Reading a Nanobody Interface, One Mutant at a Time

The target is a PepSY-like domain-containing protein from Haliscomenobacter sp.

Target sequence: MKKMLLSMALCFAMGFVASAQKTPPTAVVSAFTKKFQDVKGLEWGKEKSGEWEAEFKKNGVEMSANFSADGKWLETETGVKFADLPAAVQTALKGKKVTEAAKIVRADGATIYEAEVKNQDLLFDANGKSVSGGKE

Starting nanobody, numbered straight along the chain: EVQLAESGGGLVEPGGSLRLSCAASGRPISIYAMGWGRQAPGKQRELVATIFGSGDTWYVDSVKGRFTISRDNAKNTVYLQMNSLKPEDTAVYYCNAYVLTGDNFEDTSWGQGTQVTVSS

The two are predicted to dock like this:
Amino acid sequence: MKKMLLSMALCFAMGFVASAQKTPPTAVVSAFTKKFQDVKGLEWGKEKSGEWEAEFKKNGVEMSANFSADGKWLETETGVKFADLPAAVQTALKGKKVTEAAKIVRADGATIYEAEVKNQDLLFDANGKSVSGGKE
Amino acid sequence: EVQLAESGGGLVEPGGSLRLSCAASGRPISIYAMGWGRQAPGKQRELVATIFGSGDTWYVDSVKGRFTISRDNAKNTVYLQMNSLKPEDTAVYYCNAYVLTGDNFEDTSWGQGTQVTVSS
């Protein structure tokens, strides 16, 4: 789905992969299992933030979910079709060539929509307003 | 409600093998994630292996390459094949099911447990 998949190229590493410590803590696996069933292709990665990310498919849809090291769910990203984006987001993207789209649901209650345009991820709230950083 | 019964534990020498069974009744297990946990004396129970409805698996690092979780949906049974056993694998082993309760899956049932002892 997203640019995060490009970091997987580092996992081709020269036989040192076993030392990468890509197995999440028990608390993370338990939290994941309580939230998601019938998943396929489950792969784990540890992000620089210290968060654990599960990448998987459910019912043919690409998904990822992030957890803190102590097993707190932080967010879920679900691939969606352009037509499934809110109408306001579709309007904000009018005339752009969208190659991928996703819905991000965060534990704080925020819902963010992501669209890939020319290899850049554009982020919107449900009203079609850009949320391009959220660091403020 | 699902009921779980573990069996297959015993005393084994280091390097030996055991196969644990978890017979489930009450509900079919075919669509639920099932798991094995273990509890050593004086310690908290820890997850050892999980098998999802899809058949995909997860293992804690300390058992990767040595333990294999599997399921037989027709027999409503989950297995844990334990090879190359070490003294630190000594524990009571429990199986569990993640069963839907409302909108969330919860680990609602653990079996009675089966003792595994690896004597050095």

Every structure and every verdict on binding here comes from computation; nothing was measured in the laboratory.

1. Give me a call on phenylalanine 52 to arginine with tyrosine 98 to phenylalanine: keep, cut, or indifferent? Cut; binding is predicted to worsen sharply, so the start remains the running best. In the binder's CDR2, Phe52 packs against the target's Phe32, Thr33, Val39 and Leu42. In CDR3, Tyr98 lies against Thr33 and Lys34. The mutant has no reliable predicted pose, so its new contacts are unknown. A charged arginine probably suits that largely greasy patch poorly, but the pair cannot tell us what Phe98 does.

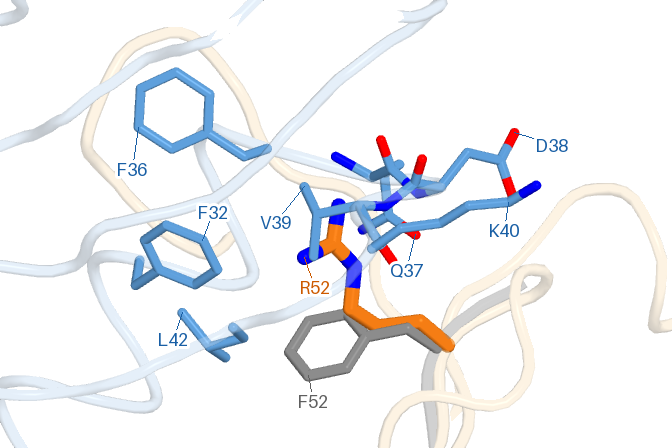
Phenylalanine 52 to arginine, in orange over the gray original and laid onto the earlier design's pose, with target residues including Phe32, Val39 and Leu42 in blue. Only one of the repeated predictions is pictured each time, with dashes for its possible hydrogen bonds; only those that persist from model to model count as bonds in the text.

2. Does the mutant with phenylalanine 52 to aspartate, serine 54 to threonine and tyrosine 98 to arginine bind the target less well than the running best? Yes, far less well, by prediction, and it is dropped. Besides the packing by Phe52 and Tyr98, this mutant puts at risk Ser54 in CDR2, whose side chain hydrogen-bonds to the backbone of Val39 and which packs on Lys40. No trustworthy pose emerges. One likely problem is Arg98, which would bring positive charge beside the target's positive Lys34, though three mutations share the blame.

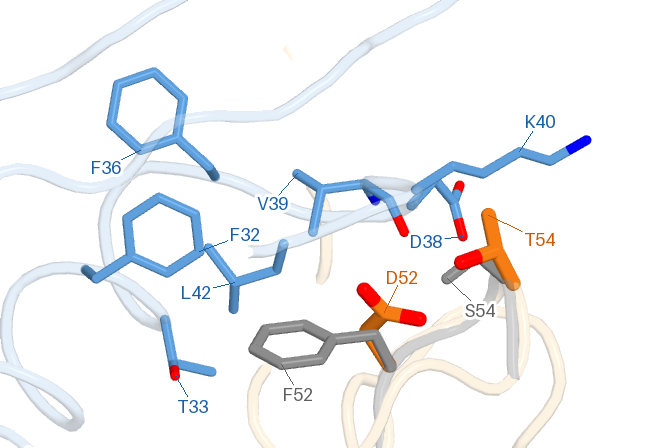
Phenylalanine 52 to aspartate and serine 54 to threonine, laid onto the earlier design's pose, near target residues Phe32, Val39 and Lys40.

3. Should tyrosine 98 to phenylalanine with threonine 108 to aspartate be avoided? No, this CDR3 pair is predicted to boost binding by a large margin, and it becomes the running best. Phe98 keeps the packing on Thr33 and Lys34, adds Ser30, and gains a backbone hydrogen bond to Gln37. Thr108 had no steady contact; Asp108 hydrogen-bonds to Ser30 and forms a salt bridge with Lys34. Nearby, Phe105 gives up Lys34 and Gln37 for Thr26. Opposite charges at Asp108 and Lys34 plausibly help, but the two mutations are not separated.

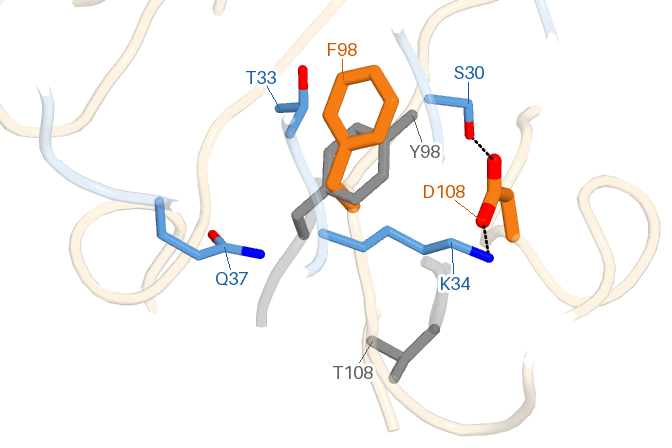
Tyrosine 98 to phenylalanine and threonine 108 to aspartate, near target residues Ser30, Thr33, Lys34 and Gln37.

4. Is the mutant with glycine 53 to arginine and serine 54 to asparagine a stronger binder? No, it's predicted to be a much weaker one, and the running best stands. Both residues sit in CDR2. Gly53 shares a backbone-to-backbone hydrogen bond with Gln37. Ser54 makes a backbone hydrogen bond to Asp38, another from its side chain to the backbone of Val39, and packs on Lys40. The mutant's pose is too uncertain to show which of these survive, so the contacts do not explain the drop.

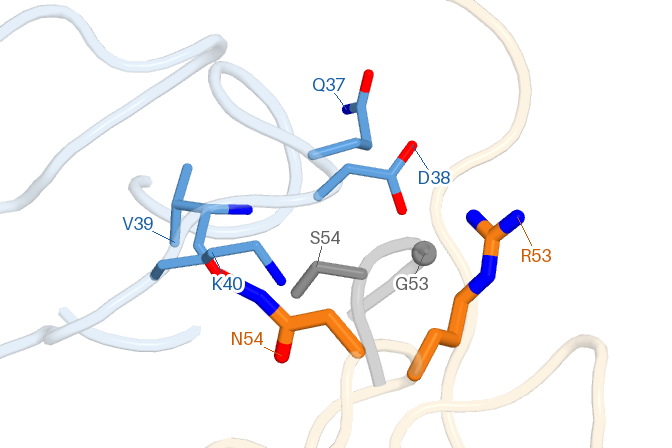
Glycine 53 to arginine and serine 54 to asparagine, near target residues Gln37, Asp38, Val39 and Lys40.

5. Which better describes the mutant with aspartate 56 to glutamate, phenylalanine 98 to isoleucine and aspartate 108 to glutamate: a stronger binder than the running best, or a weaker one? A weaker one, and by a wide margin, according to the prediction; it is set aside. Asp56, in CDR2, packs on Lys40 and hydrogen-bonds to the backbone of Gly41, while Phe98 and Asp108 work around Ser30 and Lys34. Both glutamates keep the negative charge, so the loss of the aromatic ring at 98 is a reasonable suspect. With no dependable pose, it stays only a suspect.

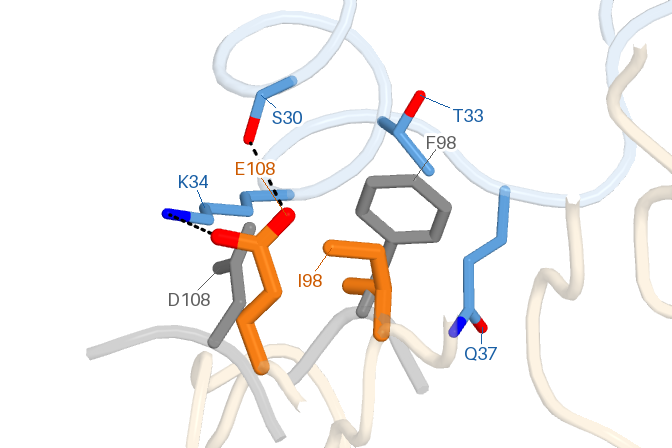
Phenylalanine 98 to isoleucine and aspartate 108 to glutamate, near target residues Ser30, Thr33, Lys34 and Gln37.

6. Give me a call on phenylalanine 52 to isoleucine with phenylalanine 98 to proline: keep, cut, or indifferent? Cut; predicted binding falls steeply. Phe52 now reaches Gln37 as well as Phe32, Thr33, Val39 and Leu42, and Phe98 covers Ser30, Thr33 and Lys34. Both replacements are nonpolar but lack an aromatic ring, which may leave these surfaces poorly covered. The model offers no firm pose to confirm it, and the running best is unchanged.

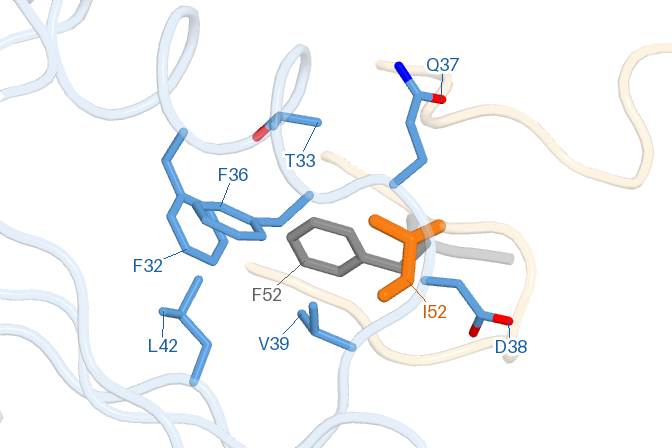
Phenylalanine 52 to isoleucine, laid onto the earlier design's pose, near target residues Phe32, Thr33, Val39 and Leu42.

7. Does the mutant with leucine 100 to threonine and phenylalanine 105 to isoleucine bind the target less well than the running best? Yes, much less well, in the model's estimate, so neither CDR3 mutation is kept. Leu100 packs on Lys34, and Phe105 on Thr26 and Ser30. Threonine is more polar than leucine and may pack less well at 100, but the pose is unresolved and the contribution of Ile105 cannot be separated.

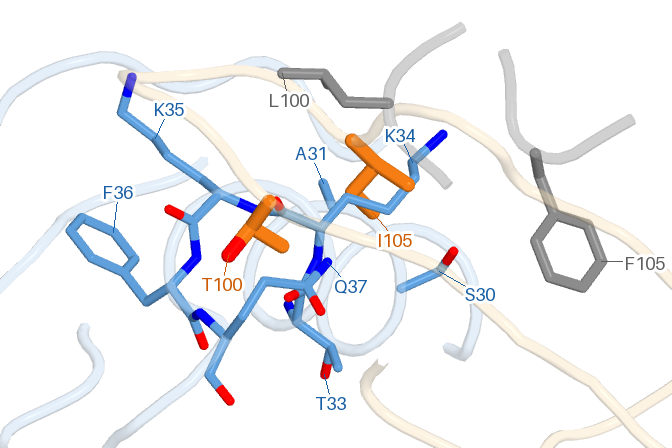
Leucine 100 to threonine and phenylalanine 105 to isoleucine, laid onto the earlier design's pose, near target residues Ser30, Lys34 and Gln37.

8. Should glycine 53 to arginine, valine 99 to proline and leucine 100 to proline be avoided? No, together they are predicted to improve binding, and all three are carried forward. Arg53 keeps the backbone-to-backbone bond with Gln37 and now packs on Asp38. Pro99 packs on Lys34, which Val99 hardly met, and makes a backbone hydrogen bond to Gln37. Pro100 shifts its packing from Lys34 to Gln37, while Phe105 loses Thr26 and Ser30. Positive arginine beside negative Asp38 is a favorable match, though the prolines may matter as much.

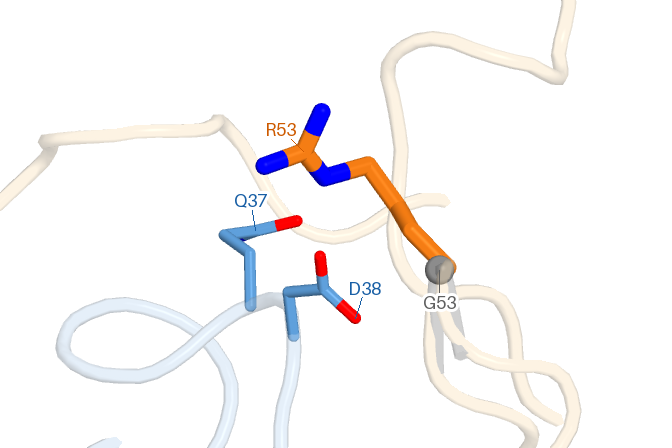
Glycine 53 to arginine, near target residues Gln37 and Asp38.

9. Is the mutant with serine 54 to asparagine and glutamate 106 to alanine a stronger binder? Yes, stronger, by prediction, and it becomes the running best. Asn54 keeps both of Ser54's hydrogen bonds, to Asp38 and to the backbone of Val39, and packs on Asp38 instead of Lys40. In CDR3, residue 106 has only slight contact with Lys34 before and after. Arg53, already in place, gains a salt bridge with Asp38. That pairing of opposite charges may account for some of the gain, but the two mutations are not tested apart.

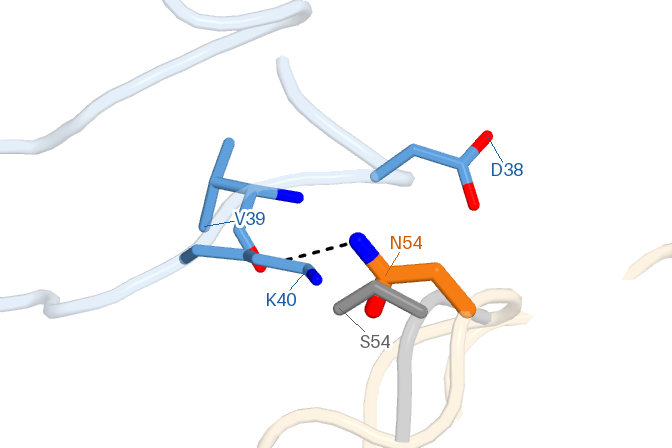
Serine 54 to asparagine, near target residues Asp38, Val39 and Lys40.

10. Which better describes the mutant with phenylalanine 98 to tryptophan and proline 99 to aspartate: a stronger binder than the running best, or a weaker one? A weaker one, with a large predicted loss, so both are discarded. Phe98 packs on Ser30, Thr33 and Lys34 and holds its backbone bond to Gln37; Pro99 now touches Lys34 and Gln37 only lightly. Tryptophan is aromatic too, but larger, and may not fit the space phenylalanine fills. The pose is too unsure to test that.

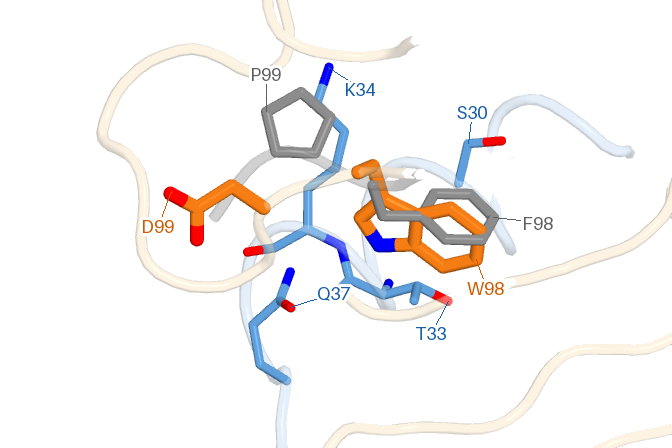
Phenylalanine 98 to tryptophan and proline 99 to aspartate, laid onto the earlier design's pose, near target residues Ser30, Thr33, Lys34 and Gln37.

11. Give me a call on phenylalanine 52 to tyrosine with asparagine 54 to tyrosine: keep, cut, or indifferent? Cut; binding is predicted to worsen greatly. Tyr52 retains all of Phe52's packing and even adds a hydrogen bond to Thr33. Tyr54 packs on Asp38 and Lys40 but loses the hydrogen bonds to Asp38 and Val39. Arg53 and Phe98 also lose their backbone bonds to Gln37, while Pro99 gains one. The bulk of Tyr54 may disturb this stretch, though Tyr52 is not cleared. The running best holds.

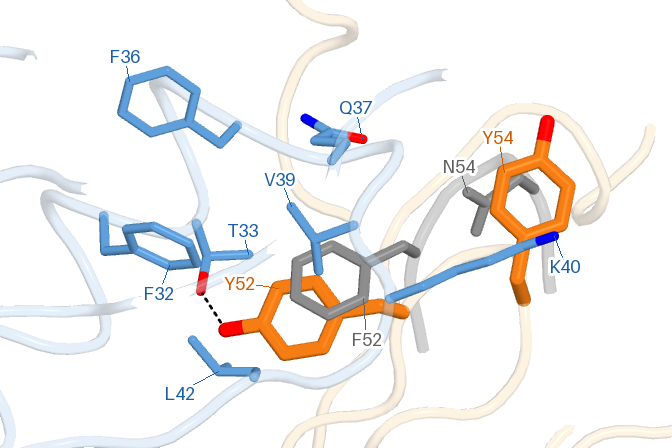
Phenylalanine 52 to tyrosine and asparagine 54 to tyrosine, near target residues Phe32, Thr33, Val39 and Lys40.

12. Does the mutant with isoleucine 31 to threonine, threonine 101 to serine and phenylalanine 105 to serine bind the target less well than the running best? No, about as well, the model predicts; with no gain, it is not carried forward. Residue 31, in CDR1, has only marginal contact with Gln37 either way. In CDR3, Ser101 loses the backbone-to-backbone bond with Lys34, and small, polar Ser105 loses the packing on Ser30. The contacts alone do not show why these losses cost so little.

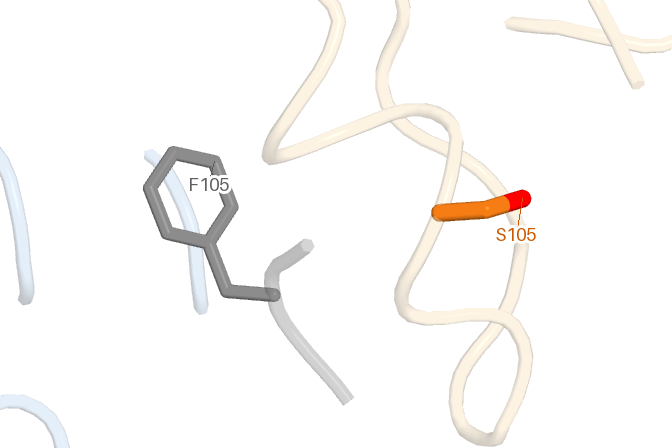
Phenylalanine 105 to serine, with the old binder laid onto the new pose and no target residue close enough to be drawn.

13. Should phenylalanine 52 to leucine, aspartate 56 to glycine and threonine 101 to histidine be avoided? Yes, predicted binding drops severely, and the running best stays. Leu52 still packs on Gln37 and Val39 but loses Phe32, Thr33 and Leu42. Gly56, with no side chain to offer, loses both Lys40 and the bond to Gly41. His101 loses the backbone bond to Lys34, as Ser101 did without a predicted penalty. The smaller side chains at 52 and 56 are therefore the likelier causes, still unseparated.

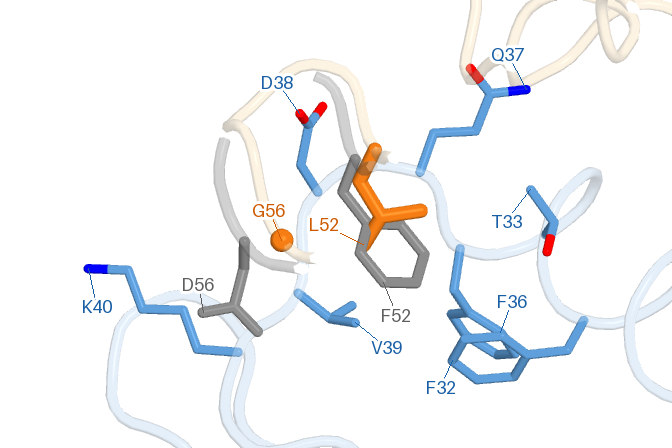
Phenylalanine 52 to leucine and aspartate 56 to glycine, near target residues Phe32, Val39 and Lys40.

14. Is the mutant with arginine 53 to glutamate and phenylalanine 98 to tryptophan a stronger binder? No, it's a far weaker binder by prediction, and it is rejected. Arg53 packs on Gln37 and Asp38 and forms the salt bridge with Asp38. Glutamate would set negative charge against negative charge there, a probable handicap. Trp98 arrives in the same mutant, and no clear pose divides the blame.

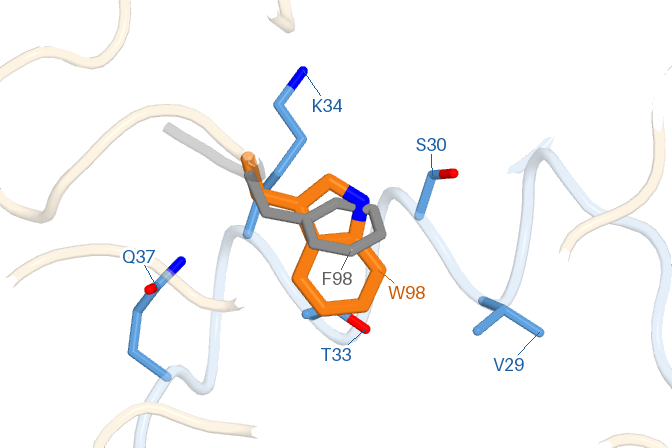
Phenylalanine 98 to tryptophan, laid onto the earlier design's pose, near target residues Ser30, Thr33, Lys34 and Gln37.

15. Which better describes the mutant with phenylalanine 52 to arginine, aspartate 56 to glutamine and asparagine 104 to glutamine: a stronger binder than the running best, or a weaker one? A weaker one, again by a large predicted margin, so nothing changes. Phe52 and Asp56 hold their usual CDR2 contacts, and Asn104, in CDR3, makes a backbone hydrogen bond to Lys34. Arg52 again puts charge where a greasy ring sat, a likely fault, but the pose is unreliable and three mutations are mixed.

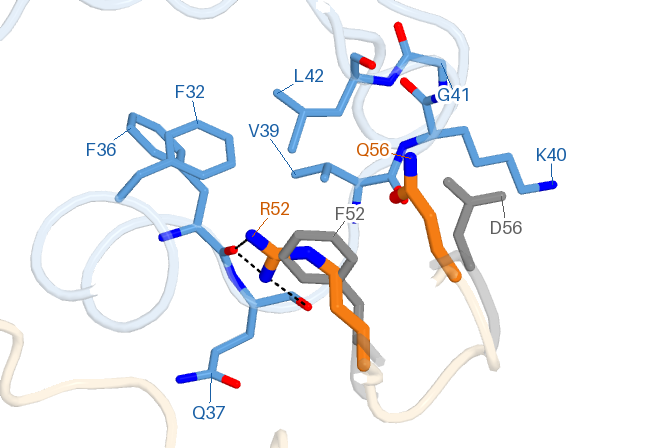
Phenylalanine 52 to arginine and aspartate 56 to glutamine, near target residues Phe32, Val39, Lys40 and Gly41.

The overall best is the mutant from paragraph 9, predicted to bind far better than the start.

Final design: EVQLAESGGGLVEPGGSLRLSCAASGRPISIYAMGWGRQAPGKQRELVATIFRNGDTWYVDSVKGRFTISRDNAKNTVYLQMNSLKPEDTAVYYCNAFPPTGDNFADDSWGQGTQVTVSS

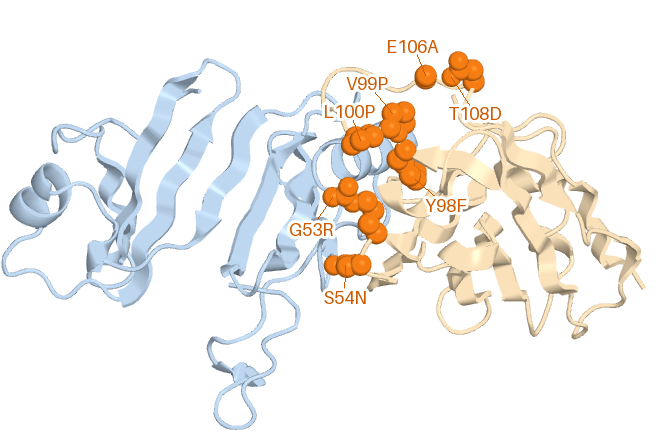
The whole final complex, with the target in pale blue, the binder in pale orange, and the side chains that differ from the start as orange spheres.

What does this target want from a binder? The predictions favor phenylalanine at position 52, set against Phe32, Thr33, Val39 and Leu42. Arginine, aspartate, isoleucine, leucine and tyrosine all appear there only in mutants predicted to be far worse, though never alone. Position 98 also seems to want phenylalanine, over Ser30, Thr33 and Lys34; arginine, isoleucine, proline and tryptophan all fare badly in company.

Around Asp38, the predictions favor a positive side chain at 53 and a small polar one at 54. Avoid negative charge at 53 and, more tentatively, tyrosine at 54. Context matters: Arg53 and Asn54 fail together in paragraph 4, yet both belong to the final design, which also carries Pro99 and Pro100. Keep Asp56 near Lys40 and Gly41, since glutamate, glycine and glutamine appear only in losing mixtures. Asp108 arrives with a large predicted gain, but its contacts with Ser30 and Lys34 are not among those of the final interface, so its share is uncertain. Positions 31, 101 and 105 look more forgiving, at least toward the small polar side chains of paragraph 12.